# Editing a helical minibinder against a Flavobacterium L,D-transpeptidase family protein

The target is a murein L,D-transpeptidase catalytic domain family protein from Flavobacterium.

Target sequence: MKKKLTILLLCSFHFIVAQGNQEIIKKAYEIQTKWGFKATNKNIVTLIDFSKSIEEARLYVIDLKNSKILLTSNVDHGSGSGTGLTPTLFSNTEGSNATSLGCYVTLQTYKGTWGYSLRLNGLEDNKNSNALKRNIVVHSSKRMYNKFSLGCFSVPDKNANMLIDLIKNGSLVYAYQ

Starting binder sequence: QLTNEESVELLEEIFEKVLNKDADKKEQKIIKKQLKQLMKSDDEDIRFPAKKLLHLFKRQFGQ

Predicted complex (target, then binder):
């Protein structure tokens, strides 16, 4: 009886995880349908779900050609978006240090004083169009634990290089709540 | 003059202090001066964070 109950619980867990992944992948296709004309790399979409806690994985890289998630990661939000577990304020304003929601397209990488980094262009005039002016980039976090950024998308050091290499040079990134 | 590595370390220290409001009035004067100097850097990876931190500084300390 315990072995059969354990197997049933494991099967239910796999079913719940598969439904969650399918919903994420479905959203990536919807974003590609809406914004794909702006992307030179139409096979990769990155979703950042800011309804989830800074302590959870909330960044997903989706391979649309194979309909699978390539990478799941934590990601910081800007200190101007609040110091709680989820952001409560978003801004396109220079100096706000807040996260901007909306669709971005990735540009080129560079190796700067903070390391390997990826430039982003914001595609939505009312949400994130100041991304280049604000120097909003993807880079590694310098802190181990749930650090807030100055508006950038910083990720754990263990994921940063793989993330940047998967998404660089013209793929879509969509930040939402 | 600070090296780029020293400037990064200073920016990280300033960020922690400003974010947590962990600076007395004497330290605030020093931090403000340091940020203004770092904003003159030819390195965008020093200049932009310094500019962003000065905005956070003004918000946190009412200056």
């Amino acid at each position: 009886m315990k072995k059969k109950l354990t197997i049933l619980l494991l099967c239910s867990f796999h079913f719940i995880v598969a439904q969650g992944n399918q919903e994420i992948i479905k959203k990536a296709y919807e974003i590609q349908t809406k914004w794909g004309f702006k992307a030179t790399n139409k096979n990769i979409v990155t979703l950042i779900d800011f309804s989830k806690s800074i302590e959870e994985a909330r960044l997903y890289v989706i391979d649309l050609k194979n309909s699978k998630i390539l990478l799941t990661s934590n990601v910081d939000h800007g200190s101007g978006s609040g110091t709680g577990l989820t952001p409560t304020l978003f801004s396109n304003t220079e100096g706000s240090n807040a996260t901007s929601l909306g669709c971005y397209v990735t540009l080129q990488t560079y190796k700067g004083t903070w390391g390997y980094s990826l430039r982003l262009n914001g595609l939505e005039d009312n949400k994130n169009s100041n991304a280049l002016k604000r120097n909003i980039v993807v880079h590694s976090s310098k802190r181990m634990y749930n650090k807030f950024s100055l508006g950038c998308f910083s990720v754990p050091d263990k994921n940063a290089n793989m993330l940047i290499d998967l998404i660089k040079n013209g793929s879509l990134v969509y930040a939402y709540q | 003059q600070l090296t780029n590595e020293e400037s990064v370390e200073l920016l990280e220290e300033i960020f922690e202090k400003v974010l947590n409001k962990d600076a007395d009035k004497k330290e605030q004067k020093i931090i403000k001066k340091q940020l203004k100097q770092l904003m003159k850097s030819d390195d965008e990876d020093i200049r932009f964070p310094a500019k962003k931190l000065l905005h956070l500084f003004k918000r946190q300390f009412g200056q």

All structures and outcomes here are computed predictions, with no laboratory measurement behind them.

## Helix 3 and the loop leading into it

Predicted binding of the target deteriorates after D43P/D45T, so the starting design remains the parent sequence, the best design so far and the base for each new variant. In the parent, the binder's Asp43, in the loop before helix 3, hydrogen bonds to target Thr113. Asp45, on helix 3, bonds to target Tyr110 and the backbone of Thr113. The variant cannot be placed reliably on the target. Both carboxylates are gone and proline restricts the loop, but the paired edits leave the cause open.

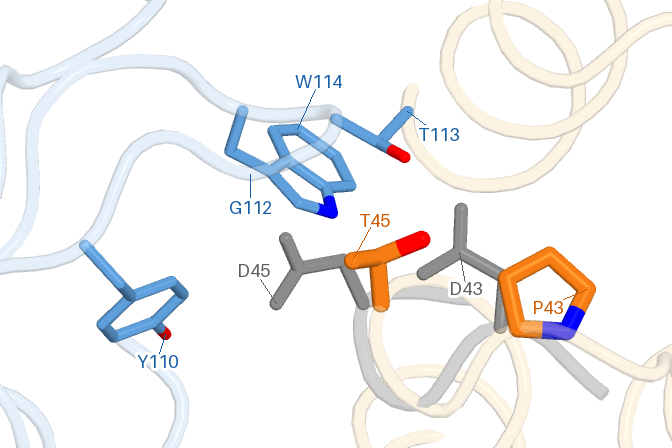
D43P/D45T laid onto the parent's pose, with old side chains in gray, new ones in orange, and target Tyr110, Gly112, Thr113 and Trp114 in blue. Here and below, any dashes link polar atoms that lie close in one sampled model; the description keeps to bonds found in a majority of the models.

In the K52L variant, the modelled interaction with the target is weakened. The binder's Lys52, in the middle of helix 3, hydrogen bonds to the backbone of target Arg134 and Asn135 and lies against Leu150, while its own backbone bonds to Asn97. Leucine offers a hydrocarbon surface with no polar tip, and no dependable bound arrangement emerges. A purely nonpolar side chain may be a poor match for this stretch of target backbone.

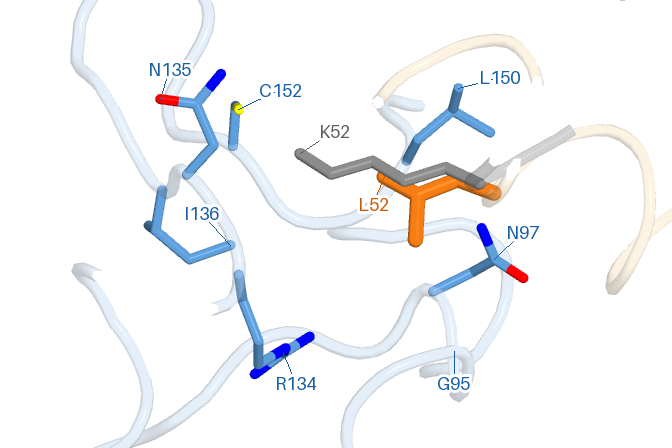
K52L among target Asn97, Arg134, Asn135 and Leu150.

Binding to the target after H55L is reduced, as far as the prediction can tell. His55 sits a turn further along the binder's helix 3 and rests against target Gly95. With leucine there, the binder's placement becomes uncertain. Glycine presents mostly backbone, so a flat, polar imidazole may suit it better than a branched aliphatic group does.

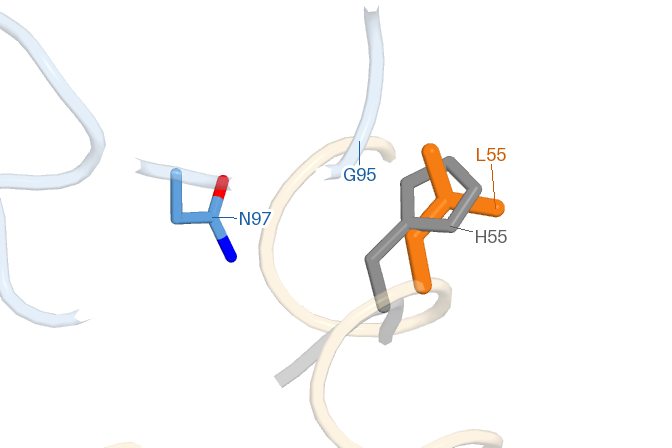
H55L beside target Gly95 and Asn97.

The next edit is K52Y, and the predicted outcome for binding is a decline. The variant has no well-defined pose, so it is unclear what replaces the lysine's bonds to target Arg134 and Asn135. Tyrosine can hydrogen bond, but its hydroxyl sits on a bulky, largely nonpolar ring that may not fit where a flexible lysine does. The parent sequence keeps Lys52.

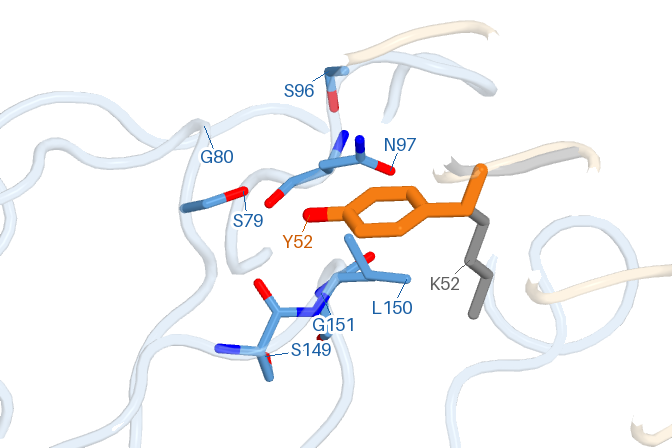
K52Y laid onto the parent's pose, near target Ser79, Ser96, Asn97 and Leu150.

D45T alone makes predicted binding weaker. Besides bonding to target Tyr110 and the Thr113 backbone, the binder's Asp45 nestles against the loop from Gly112 to Trp114. Threonine is neutral and branches close to the main chain, so it probably cannot reproduce that arrangement, and the complex is again poorly defined. This edit is therefore harmful without D43P, whose own effect remains unknown.

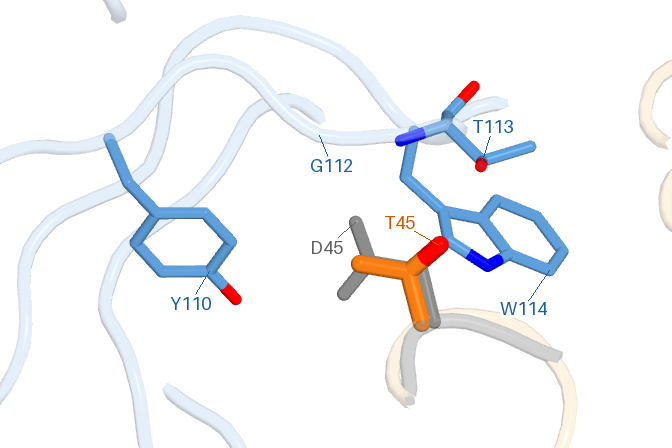
D45T laid onto the parent's pose, with target Tyr110, Gly112, Thr113 and Trp114.

Computed binding deteriorates after R59Y. Near the end of helix 3, the binder's Arg59 hydrogen bonds to the backbone of target Gly95 and Ser96. A guanidinium group on a long chain can donate to neighboring carbonyls at once, which a tyrosine hydroxyl is unlikely to match. The variant finds no convincing position on the target, and the parent sequence is still the starting design.

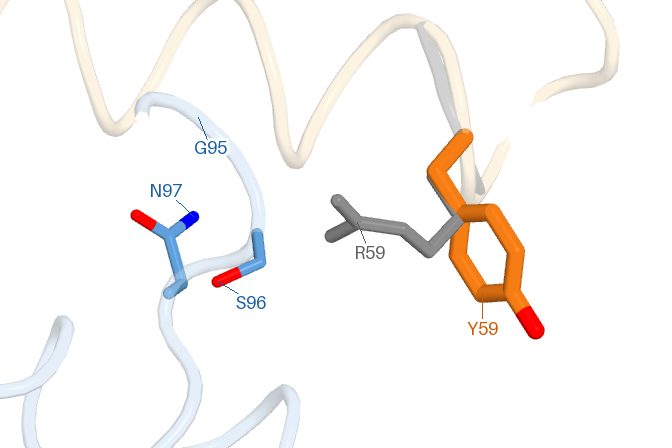
R59Y laid onto the parent's pose, next to target Gly95, Ser96 and Asn97.

## The edges of helix 1 and the face of helix 3

In the N4A variant, the predicted interaction is preserved. Asn4, near the start of the binder's helix 1, only grazes target Thr113, and alanine does the same. The amide seems to contribute little here. An edit that merely ties with the parent sequence is not carried forward.

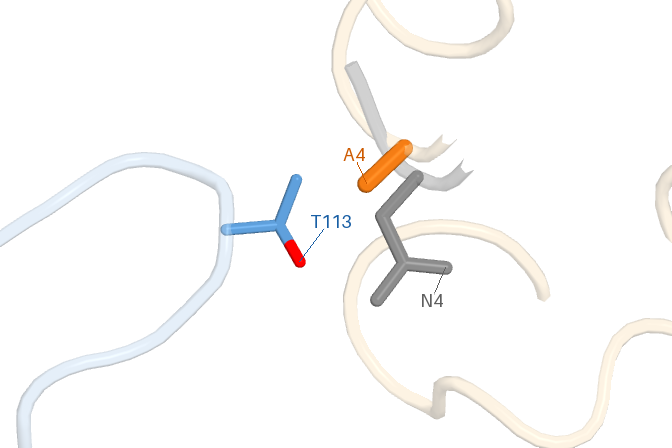
N4A beside target Thr113.

Binding after E16D/L56A is expected to be about unchanged. On the binder's helix 1, neither Glu16 nor its replacement holds a lasting contact with the target. On helix 3, Leu56 brushes target Ser79, Asn97 and Leu150, and alanine keeps only a faint contact with Asn97. Although close to the interface, the leucine appears to bear little of the load. Neither edit is kept.

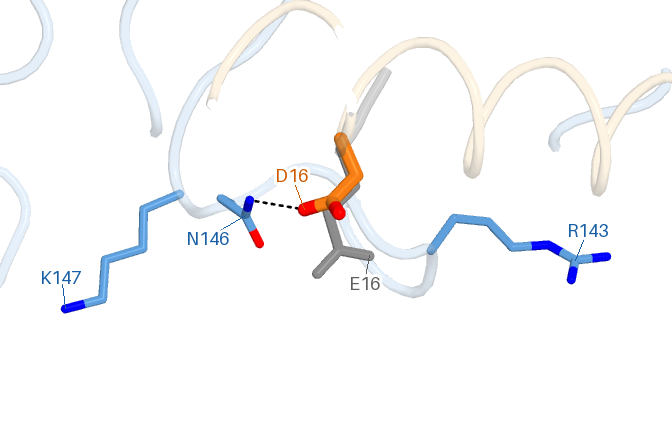
E16D with target Arg143, Asn146 and Lys147.

With E16L/I46F, the computed outcome for binding is a decline. In the parent sequence, Glu16 has no persistent partner, and Ile46 on helix 3 makes only glancing contact with target Thr113. The variant's pose is too uncertain to read, and the old contacts do not explain the loss. Phenylalanine might crowd the target loop or the binder's own core, but neither edit is tested alone.

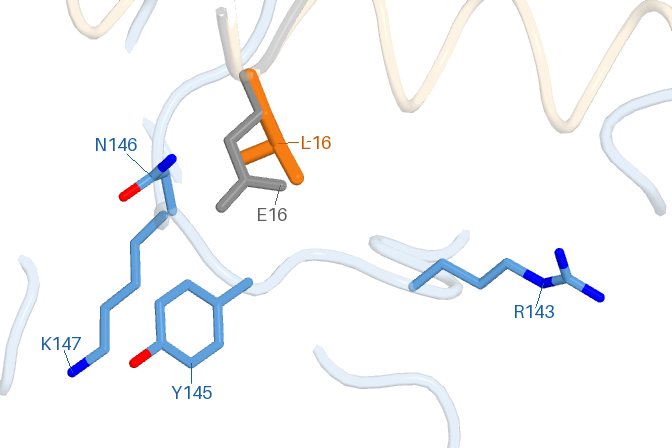
E16L with target Arg143, Tyr145, Asn146 and Lys147.

K52N makes essentially no difference to predicted binding. The binder's Asn52 retains the main-chain bond to target Asn97 and the contact with Leu150, but gives up the bonds to Arg134 and Asn135. Binder Leu11 also loses contact with target Trp114. The lysine's charge and side-chain bonds thus look dispensable, which suggests that leucine and tyrosine suffer from their nonpolar bulk or shape. Lys52 stays in the parent sequence.

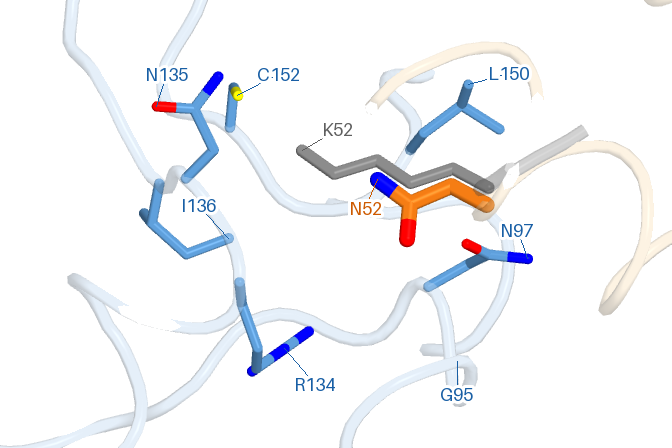
K52N among target Asn97, Arg134, Asn135 and Leu150.

Modelled binding remains comparable after N4D. The aspartate sits more firmly against target Thr113 than the asparagine does. Elsewhere, binder Ile46 settles against Thr113 too, and binder Phe15 reaches target Ser149. Added contacts do not necessarily make a better design, and this edit is left behind.

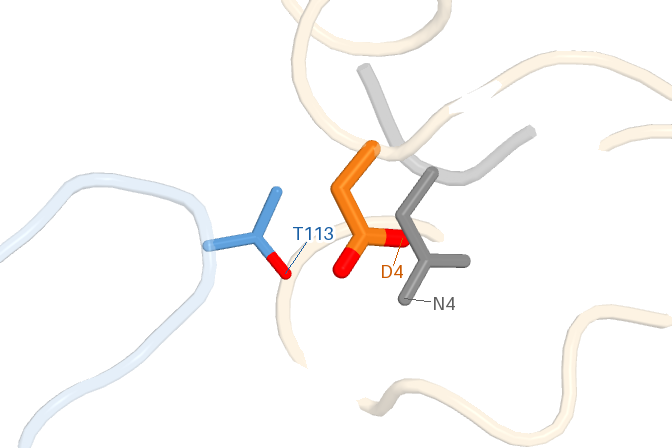
N4D beside target Thr113.

In the F15R/D45E variant, the predicted interaction is weakened. The binder's Phe15, on helix 1, lies against target Phe148 and Leu150, a nonpolar patch where arginine would introduce a charge. Glutamate preserves the charge of Asp45 but adds a methylene, which could push the carboxylate out of register with target Tyr110 and Thr113. No trustworthy pose results, and either edit or both could be responsible.

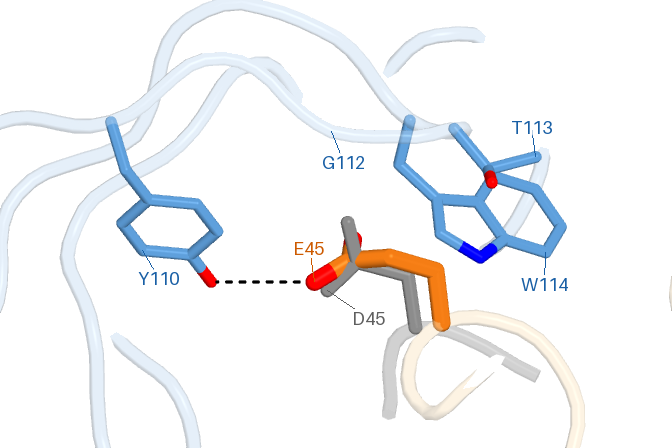
D45E with target Tyr110, Gly112, Thr113 and Trp114.

Binding to the target after E16S/F48N is predicted to improve, and this variant becomes the parent sequence. The binder's Ser16 comes lightly against target Asn146, where glutamate had no stable contact. On helix 3, Asn48 meets target Asn135 as the phenylalanine did, now pairing one polar amide with another. Binder Glu5 also gains a salt bridge to target Arg143, while Phe15 loses its contact with target Phe148. Smaller polar residues may let the binder seat differently, though the credit cannot be divided between the edits.

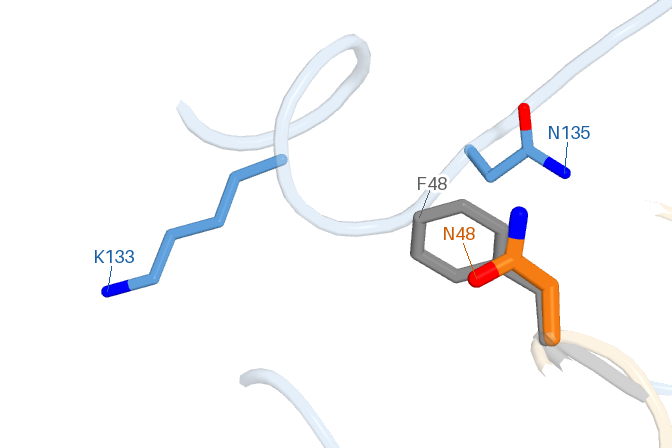
F48N near target Lys133 and Asn135.

## Around target Arg143, Trp114 and Leu150

The edit E5H follows, and the expected outcome for binding is a decline. Glu5, early in the binder's helix 1, forms the newly gained salt bridge with target Arg143. Histidine is mostly neutral and cannot offer the same attraction, a plausible reason why this variant lacks a reliable bound position. Glu5 is retained.

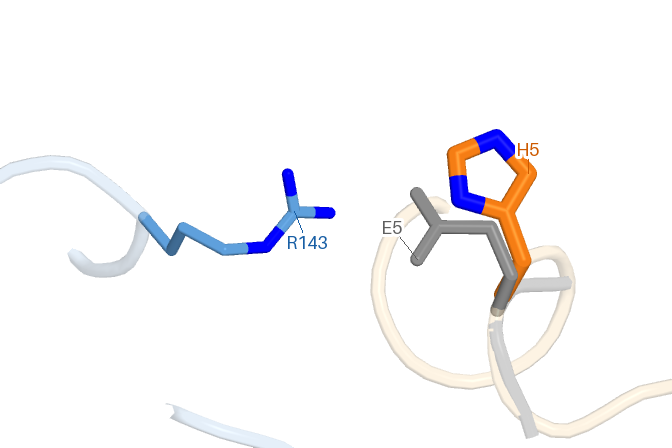
E5H beside target Arg143.

V8A makes predicted binding stronger and joins E16S/F48N in the parent sequence. Val8 on the binder's helix 1 touches target Thr113 and Trp114, whereas alanine touches only Trp114. The contacts alone do not explain the gain. Alanine favors a helix more than β-branched valine does, and its small size may let helix 1 approach the target more closely.

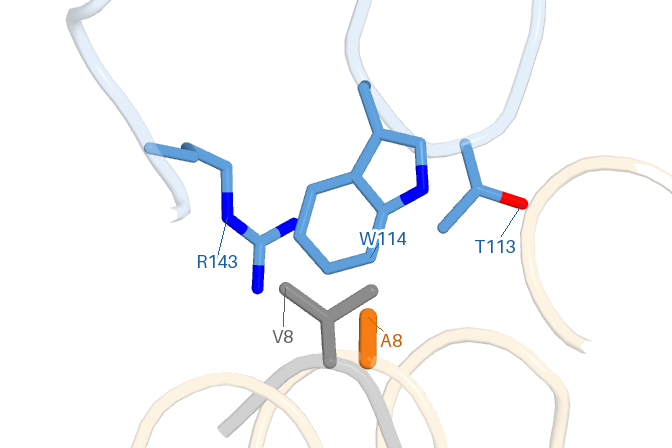
V8A with target Thr113, Trp114 and Arg143.

Computed binding deteriorates sharply after E12D. In the current parent, Glu12 on helix 1 lies along target Trp114, Arg143 and Met144, forms a salt bridge with Arg143 and hydrogen bonds to the Met144 backbone. Aspartate keeps the packing and the backbone bond but loses the salt bridge, and renewed contact between binder Phe15 and target Phe148 does not compensate. Since the charge is the same, reach is probably what matters. Glu12 stays.

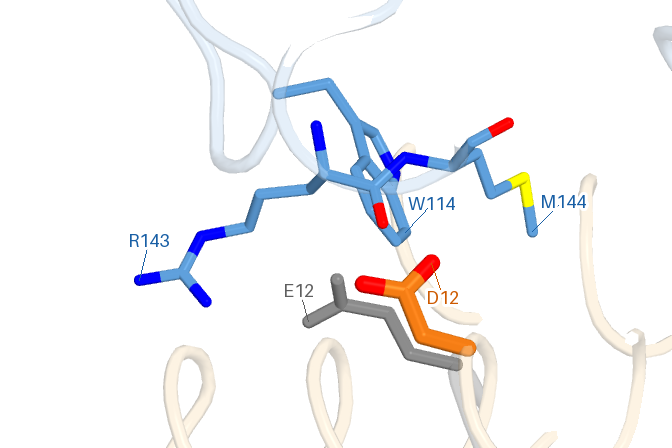
E12D with target Trp114, Arg143 and Met144.

In the P49Y variant, the modelled interaction is greatly strengthened, and the edit enters the parent sequence. Pro49 on the binder's helix 3 contacts only target Trp114, while tyrosine spans Trp114 and Leo150's side of the interface, touching both Trp114 and Leu150. The ring likely fills space between these nonpolar residues, and removing a proline may also steady the helix.

Helix 1 adjusts as well. Binder Ala8 gains contact with target Arg143, and Phe15 parts from target Met144. Binder Glu12 trades its Trp114 packing and Arg143 salt bridge for hydrogen bonds to Trp114 and the backbone of target Tyr145, so that salt bridge is apparently not needed in every setting.

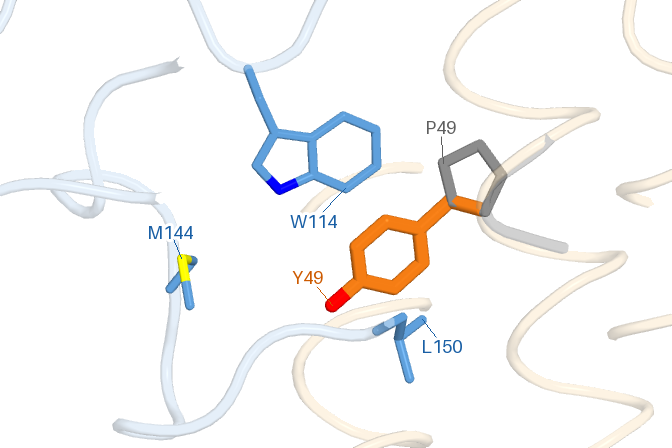
P49Y with target Trp114, Met144 and Leu150.

F15R on its own makes predicted binding far weaker and is not kept. In the parent sequence, Phe15 is cradled by target Ser79, Asn146, Phe148, Ser149 and Leu150. Arginine instead leans on Met144 and hydrogen bonds to the Phe148 backbone. Along helix 1, binder Ala8 loses target Arg143, Glu12 loses its bond to Tyr145, and Ser16 loses its bond to Asn146, although binder Asp45 gains contact with target Gly112. The phenyl ring seems both to fill its own site and to hold the helix in place.

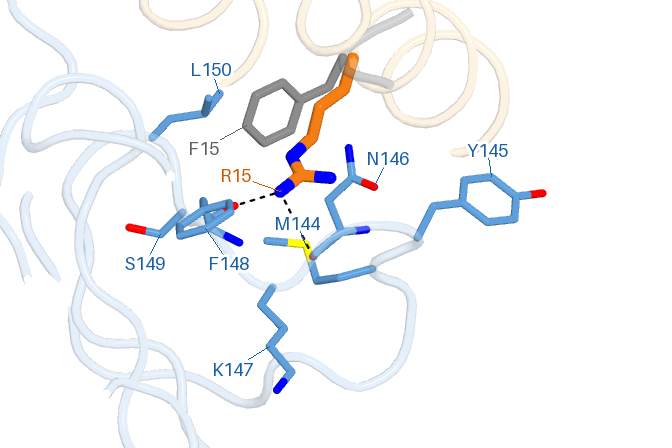
F15R with target Met144, Asn146, Phe148, Ser149 and Leu150.

## The interface as a whole

The best design carries V8A/E16S/F48N/P49Y. It has a confidently modelled interface and is predicted to bind far better than the starting design.

Final binder sequence: QLTNEESAELLEEIFSKVLNKDADKKEQKIIKKQLKQLMKSDDEDIRNYAKKLLHLFKRQFGQ

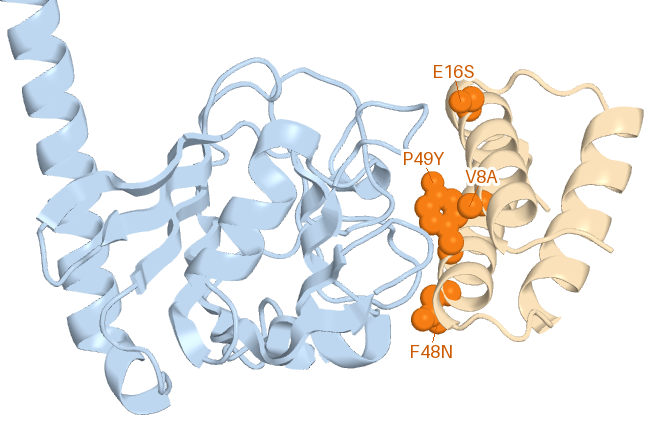
The whole final complex, with the target in pale blue, the binder in pale orange and the side chains changed by V8A/E16S/F48N/P49Y as orange spheres.

The predictions favor a binder with an aromatic center: Tyr49 across target Trp114 and Leu150, and Phe15 against the target loop from Asn146 to Leu150. On helix 1, they prefer a small residue at position 8, an acid at 5 facing target Arg143, and the full length of glutamate at 12. Polar Ser16 and Asn48, which in the final design hydrogen bond to target Asn146 and Asn135 respectively, are favored as a pair.

Along helix 3, the predictions favor aspartate at 45 for target Tyr110 and Thr113, a polar, nonaromatic residue such as lysine or asparagine at 52, and His55 and Arg59 against the target loop around Gly95. Binder Glu44 and Lys51 form salt bridges with target Arg119 and Glu94, though their importance is untested, while positions 4 and 56 tolerate the edits tried. The changes to avoid are arginine at 15, a shorter acid at 12, histidine at 5, threonine at 45, and bulky, largely nonpolar replacements at 52, 55 or 59, where the binder meets the target's backbone.